Engineer: The target is a bacterial PH domain-containing protein, or possibly one domain of it: MGTMSTKIKEWISLVREKVKNGGVSESDLDQLEQMLQVKYRRQRLLYLQATTPSIRSSVIGMAQHEPVNGSITQIEPNTDDWKYQTVHDAIVDGWQAIFFPDQRTNFDDQEIDILGYEFILQKMEIYDE

The starting design is a 94-residue minibinder: STEKMEKLIEILERILKEVEDRNPEFARIIRKHLRKIKEFVEEGNFKEAIENVKKILEYIQNNNIKNITEQEIIHIAKVLNVLLVMLEREKRAQ

Computed backbone of the complex, before any changes:
Amino acid sequence: MGTMSTKIKEWISLVREKVKNGGVSESDLDQLEQMLQVKYRRQRLLYLQATTPSIRSSVIGMAQHEPVNGSITQIEPNTDDWKYQTVHDAIVDGWQAIFFPDQRTNFDDQEIDILGYEFILQKMEIYDE
Amino acid sequence: STEKMEKLIEILERILKEVEDRNPEFARIIRKHLRKIKEFVEEGNFKEAIENVKKILEYIQNNNIKNITEQEIIHIAKVLNVLLVMLEREKRAQ
Repeated sequence: MGTMSTKIKEWISLVREKVKNGGVSESDLDQLEQMLQVKYRRQRLLYLQATTPSIRSSVIGMAQHEPVNGSITQIEPNTDDWKYQTVHDAIVDGWQAIFFPDQRTNFDDQEIDILGYEFILQKMEIYDE
Repeated sequence: STEKMEKLIEILERILKEVEDRNPEFARIIRKHLRKIKEFVEEGNFKEAIENVKKILEYIQNNNIKNITEQEIIHIAKVLNVLLVMLEREKRAQ
């Protein structure tokens, strides 16, 4: 919803009515040209598990999602190749934390104590359509 | 740490039970590797246990897994990452 195709279709509908009533203006054409130049930001996601709720504790799990068609979650099997040793390291590298572990919610899932504490981070980047 | 590794395997088996009706092939493949991981851990062969964890991760990375949500895949990966970290620590201690 809200795709470039939808916006162009709406523009066509409006301009089609104008053809009946006095023609298309330079402003109408400028609007279409501006729509064609719009670039979209997409959300990259980074899932980190850490040993404590501290952003400085050791990372024990890492997975990354790229916002492109057909992408799969990226999981590095060699832990020596993980980019970040702490959540703090990811924040320094420009990731923005959007989910922090809540200490009270750990009581609702006892298995999370074994799996560590979940952080979710984002990086907004420009992607071509 | 052996007790924690067994808990991690139990978590994986429970997840597989929840998804097996939707994708029996996925559940079958993961269980095959889990059985090997259990056997190798009992033998103290952490090198081979690590290789089987990596094979599960590679399977997930290299295949279009149908009828299983991305959140379920991420949950499995989280458990596998923790298991992998623990196995590598055990291997280093040998």

Where do the two meet?

Analyst: The structures and binding outcomes here all come from computation, not measurement. Binder helix 4 lies against target strands bearing Tyr47, Gln49, Ile60, Gly61 and Met62. Helix 3 meets a target loop that includes Thr73, Ile75, Pro77 and Asn78, and helix 1 reaches the target's helical residues Glu111 and Ile114.

Engineer: The first substitution is K4P, in helix 1, where the binder's Lys4 only grazes target Ile114. What is the expected effect on binding?

Analyst: Essentially none is expected, so the starting design stays. Pro4 makes no lasting contact with the target. Proline usually disrupts helices, but it is probably tolerated this near the start of one, and the lysine has little contact to lose.

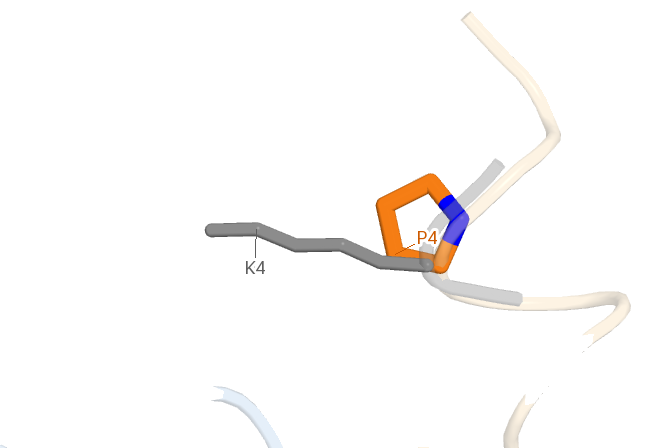
K4P has no target residue near enough to draw; in these close-ups the old side chain is gray, the new one orange and target residues blue. Each close-up shows one of several predicted models, with close polar atoms joined by dashes; the description keeps to bonds found in a majority of the models.

Engineer: K4R replaces that same lysine beside target Ile114. What is the net effect?

Analyst: No net effect is predicted, and Lys4 stays. Arginine keeps the positive charge but only brushes target Asp113 and Ile114. Position 4 seems too peripheral to matter much.

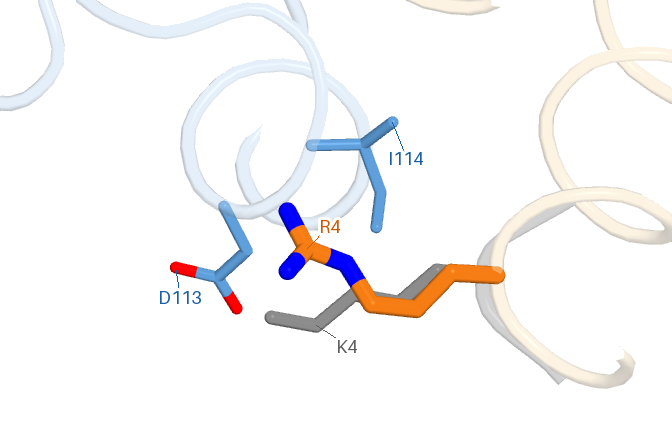
K4R is shown with target Asp113 and Ile114.

Engineer: Next come L57M and E70L together. The binder's Leu57, in helix 3, rests against target Ile75 and Pro77, while Glu70, in helix 4, hydrogen-bonds to target Thr73. Does this variant bind better?

Analyst: No, it is predicted to bind worse and is set aside. It has no reliable placement on the target, so its contacts can't be read. Methionine is more flexible than leucine, and leucine can't make glutamate's hydrogen bond, but neither substitution can be singled out.

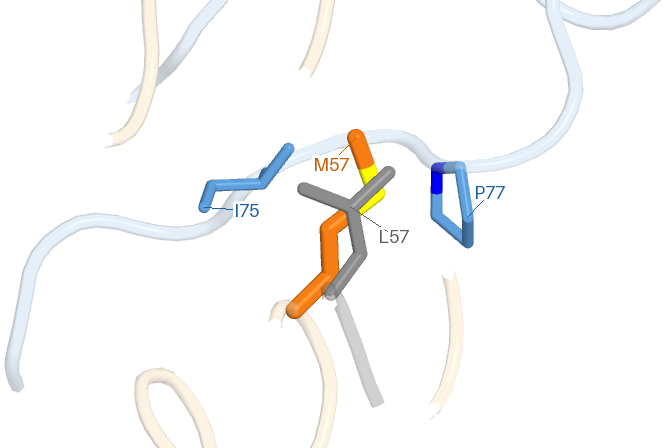
L57M is shown with target Ile75 and Pro77.

Engineer: The binder's Arg14, in helix 1, forms a salt bridge with target Glu111. With R14F, does the binder hold on any differently?

Analyst: Not really; the predicted hold is about the same, and Arg14 stays. Phenylalanine finds no regular partner, and binder Ile11 also loses touch with Glu111. The salt bridge apparently adds little, as is common where water competes for the charges.

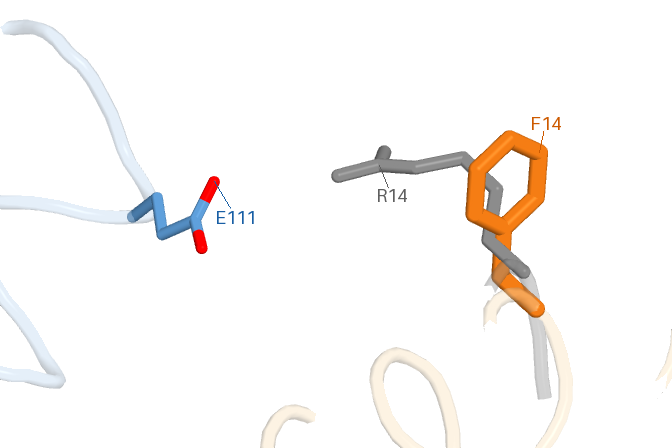
R14F is shown with target Glu111.

Engineer: In helix 4, the binder's Lys78 lies against target Gln49 and Glu118 and forms a salt bridge with the latter. What should we expect from K78L?

Analyst: It is expected to enhance binding, and this variant becomes the best design so far. Leu78 gives up the salt bridge, keeps Gln49 and adds target Gly61 and Met62. Elsewhere, binder Leu8 gains contact with target Leu115, and binder Gln71 hydrogen-bonds to target Tyr47. Glycine has no side chain, so it leaves room on the strand's face, and covering that spot with a nonpolar group is probably worth more than the charge pair.

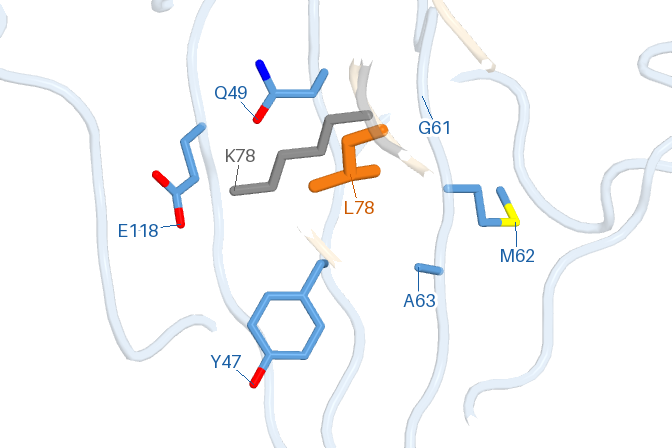
K78L is shown with target Tyr47, Gln49, Gly61, Met62, Ala63 and Glu118.

Engineer: A turn along that helix, Asn81 touches target Gly61 and Trp82 and hydrogen-bonds to the backbone of Met62. What is the net result of adding N81L?

Analyst: A net loss in predicted binding, so Asn81 stays. Leucine contacts target Met62, Ile75 and Trp82, but the backbone hydrogen bond goes, as does one between binder Lys54 and target Asn78. The likely cost is covering a polar backbone group without giving it a partner.

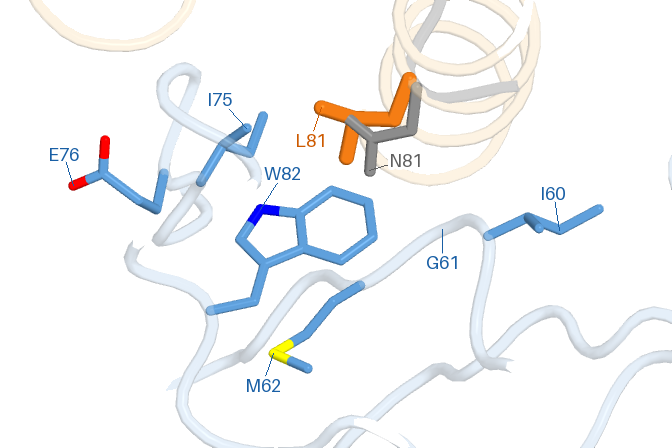
N81L is shown with target Ile60, Gly61, Met62, Ile75, Glu76 and Trp82.

Engineer: L57V returns to the binder leucine that rests against target Ile75 and Pro77. Does it improve binding?

Analyst: No, predicted binding is weaker, and Leu57 is retained. Valine touches Ile75 but no longer Pro77, and several other contacts rearrange. It is shorter and less suited to a helix, so it probably can't span both loop residues as leucine does.

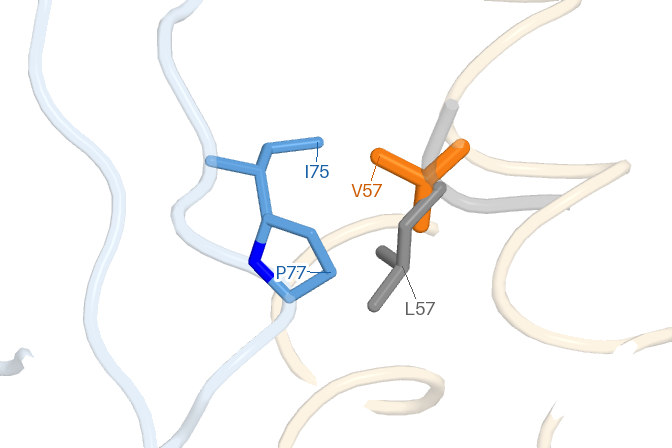
L57V is shown with target Ile75 and Pro77.

Engineer: E70S and I73N come together in helix 4. In the best design so far, Glu70 hydrogen-bonds to target His65 and Thr73, and binder Ile73 just skims Thr73. Does the hold change?

Analyst: Yes, the binder is predicted to lose much of its hold, and both substitutions are dropped. No dependable bound arrangement emerges. Serine may be too short to reach the target, or asparagine may unsettle the binder's own packing, but this variant can't separate those possibilities.

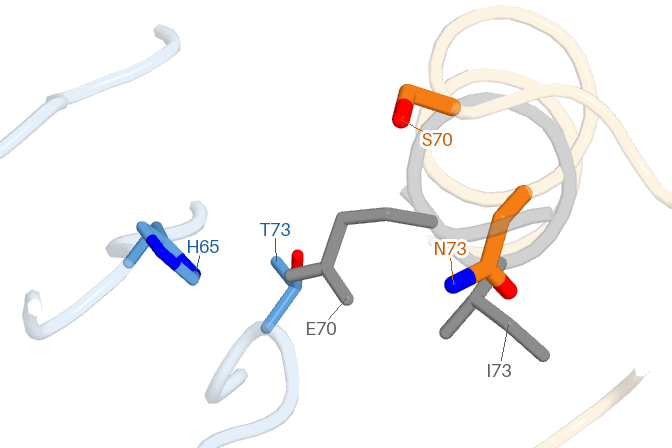
E70S and I73N are shown with target His65 and Thr73.

Engineer: E70I alone replaces the glutamate bonded to target His65 and Thr73. What effect is expected?

Analyst: No real effect on binding is expected, so Glu70 stays. Isoleucine leans against His65 without either hydrogen bond, and binder Gln71 loses its bond to target Tyr47. Nonpolar contact may compensate. Losing the glutamate's bonds therefore seems insufficient to explain the two earlier variants that changed this position.

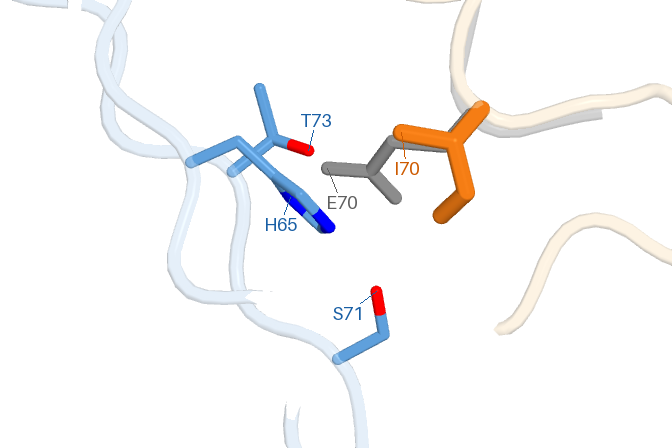
E70I is shown with target His65, Ser71 and Thr73.

Engineer: Now L8Y with E58W. The binder's Leu8, in helix 1, contacts target Ile114 and Leu115, and Glu58, in helix 3, only just reaches target Pro77. What is the net effect?

Analyst: A net gain in predicted binding, making this the best design so far. Tyr8 keeps both contacts and adds a hydrogen bond to the backbone of Ile114, while Trp58 settles against Pro77. Tyrosine offers a nonpolar ring with a polar tip, and aromatic rings often sit well against proline. Either or both could account for the gain.

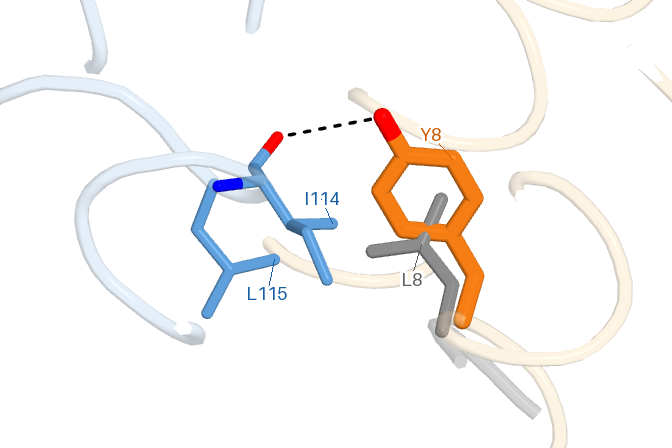
L8Y is shown with target Ile114 and Leu115.

Engineer: The binder's Lys54, also in helix 3, hydrogen-bonds to target Asn78. Does K54W make binding stronger?

Analyst: No, predicted binding is far weaker, so Lys54 stays. Trp54 touches target Pro77, but the bond to Asn78 is gone and the binder shifts. In helix 1, Lys7 loses target Ile114, and Tyr8 loses both its backbone hydrogen bond and target Leu115. A few new contacts form, evidently without compensating. Another bulky ring beside Pro77 may fit only by displacing the binder.

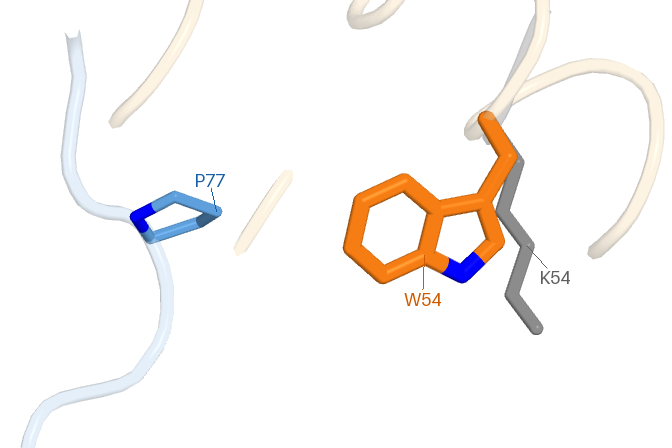
K54W is shown with target Pro77, with the old binder laid onto the new pose.

Engineer: Asn64, in the binder's loop after helix 3, has no consistent contact with the target. Does N64R alter the hold?

Analyst: Not really; it is modelled as much the same, and Asn64 remains. Arginine reaches target Ile72 only fleetingly, probably too little to count.

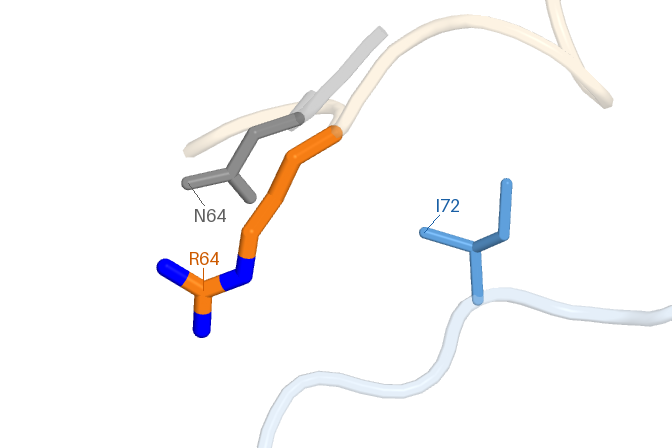
N64R is shown with target Ile72.

Engineer: Back in helix 3, Gln61 hydrogen-bonds to the backbone of target Ile75. What is expected of Q61K?

Analyst: It is expected to enhance binding greatly, giving a new best design so far. Lys61 keeps that hydrogen bond and also lies against Ile75 and Pro77. Binder Ile60 now meets Ile75 and binder Asn64 meets target Ile72, although binder Ile11 and Ala77 lose contact with target Glu111 and Ile75, respectively. Lysine's hydrocarbon stem can cover nonpolar surface while its amine bonds to the backbone, which plausibly seats helix 3 more snugly along the loop.

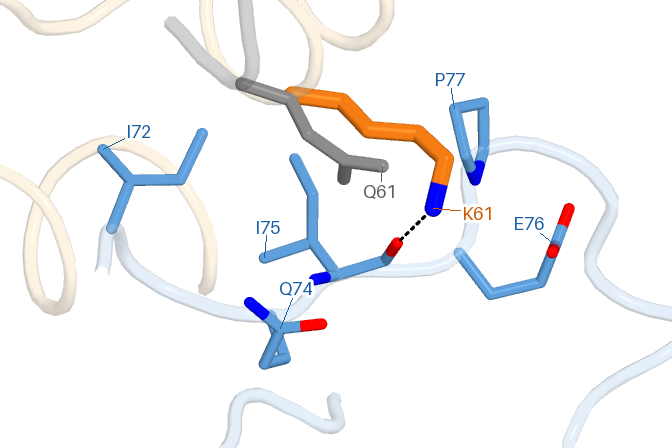
Q61K is shown with target Ile72, Gln74, Ile75, Glu76 and Pro77.

Engineer: With binder Asn64 now touching target Ile72, what is the net effect of N64R on this design?

Analyst: No net effect is predicted, so Asn64 stays. Arg64 contacts target Gly70 and Ile72 and hydrogen-bonds to the backbone of Gly70. The contacts don't explain the lack of gain, though immobilizing a long, flexible side chain may offset them.

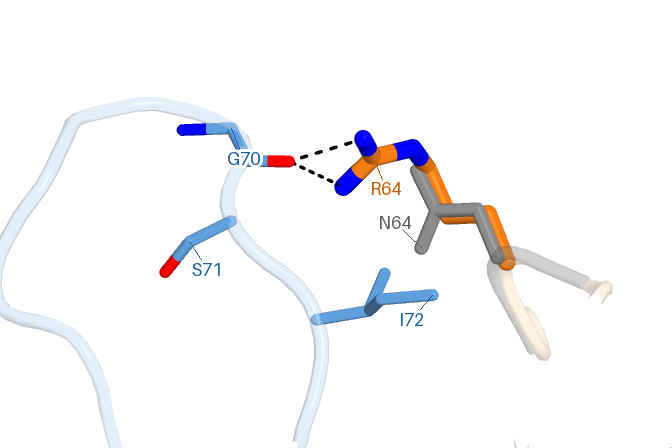
N64R is shown with target Gly70, Ser71 and Ile72.

Engineer: The binder's Leu78 covers target Gln49, Gly61 and Met62. Does L78S bind better?

Analyst: No, it is predicted to bind far worse, and Leu78 is kept. The variant has no trustworthy position on the target. Serine is small and polar, and presumably leaves bare a patch that leucine covers well and the original lysine reaches in part.

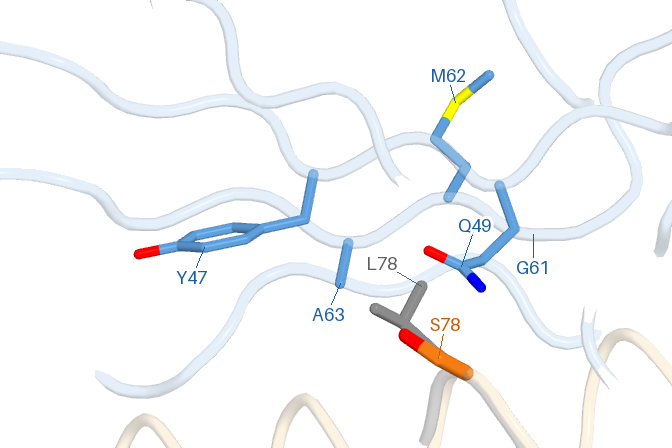
L78S is shown with target Tyr47, Gln49, Gly61, Met62 and Ala63, with the variant laid onto the earlier design's pose.

Engineer: Further along helix 4, Val85 sits against target Ile60 and Trp82. Does the binder hold on differently with V85L?

Analyst: Yes, its predicted hold weakens, so Val85 stays. Leucine keeps both contacts and adds target Thr79, so the contacts alone don't account for the loss. The larger side chain may crowd a space that valine already fills.

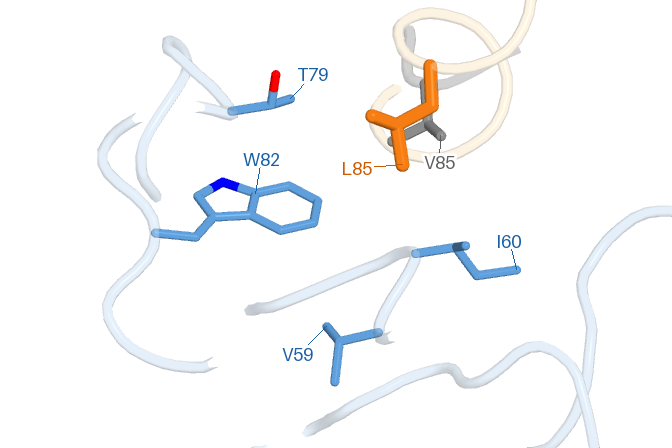
V85L is shown with target Val59, Ile60, Thr79 and Trp82.

Engineer: Which design comes out best overall?

Analyst: The one carrying L8Y, E58W, Q61K and K78L, which has a confidently modelled interface and is predicted to bind far better than the start: STEKMEKYIEILERILKEVEDRNPEFARIIRKHLRKIKEFVEEGNFKEAIENVKKILWYIKNNNIKNITEQEIIHIALVLNVLLVMLEREKRAQ

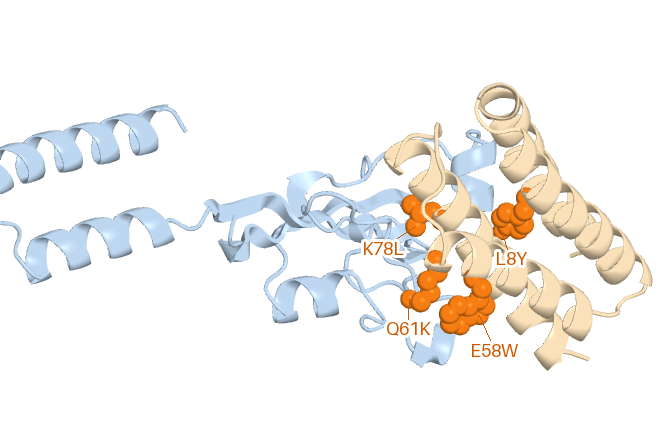
The whole final complex is shown with the target pale blue, the binder pale orange and the side chains that differ from the start as orange spheres.

Engineer: So what does this target want from a binder?

Analyst: Against the target's strands, the predictions favor a nonpolar leucine at binder position 78 over Gly61 and Met62, an asparagine at 81 to bond with the Met62 backbone, and a compact valine at 85. Along the target's Ile75 to Asn78 loop, they favor leucine at binder position 57 and lysines at 54 and 61, with Lys61 combining a backbone bond and nonpolar contact. Binder Tyr8 and Trp58 are favored as a pair.

Binder positions 4, 14 and 64 seem to offer little, and 70 accepts isoleucine as well as glutamate. The predictions argue against shrinking 57 or 78, adding bulk at 54 or 85, and trading the backbone hydrogen bond at 81 for nonpolar contact.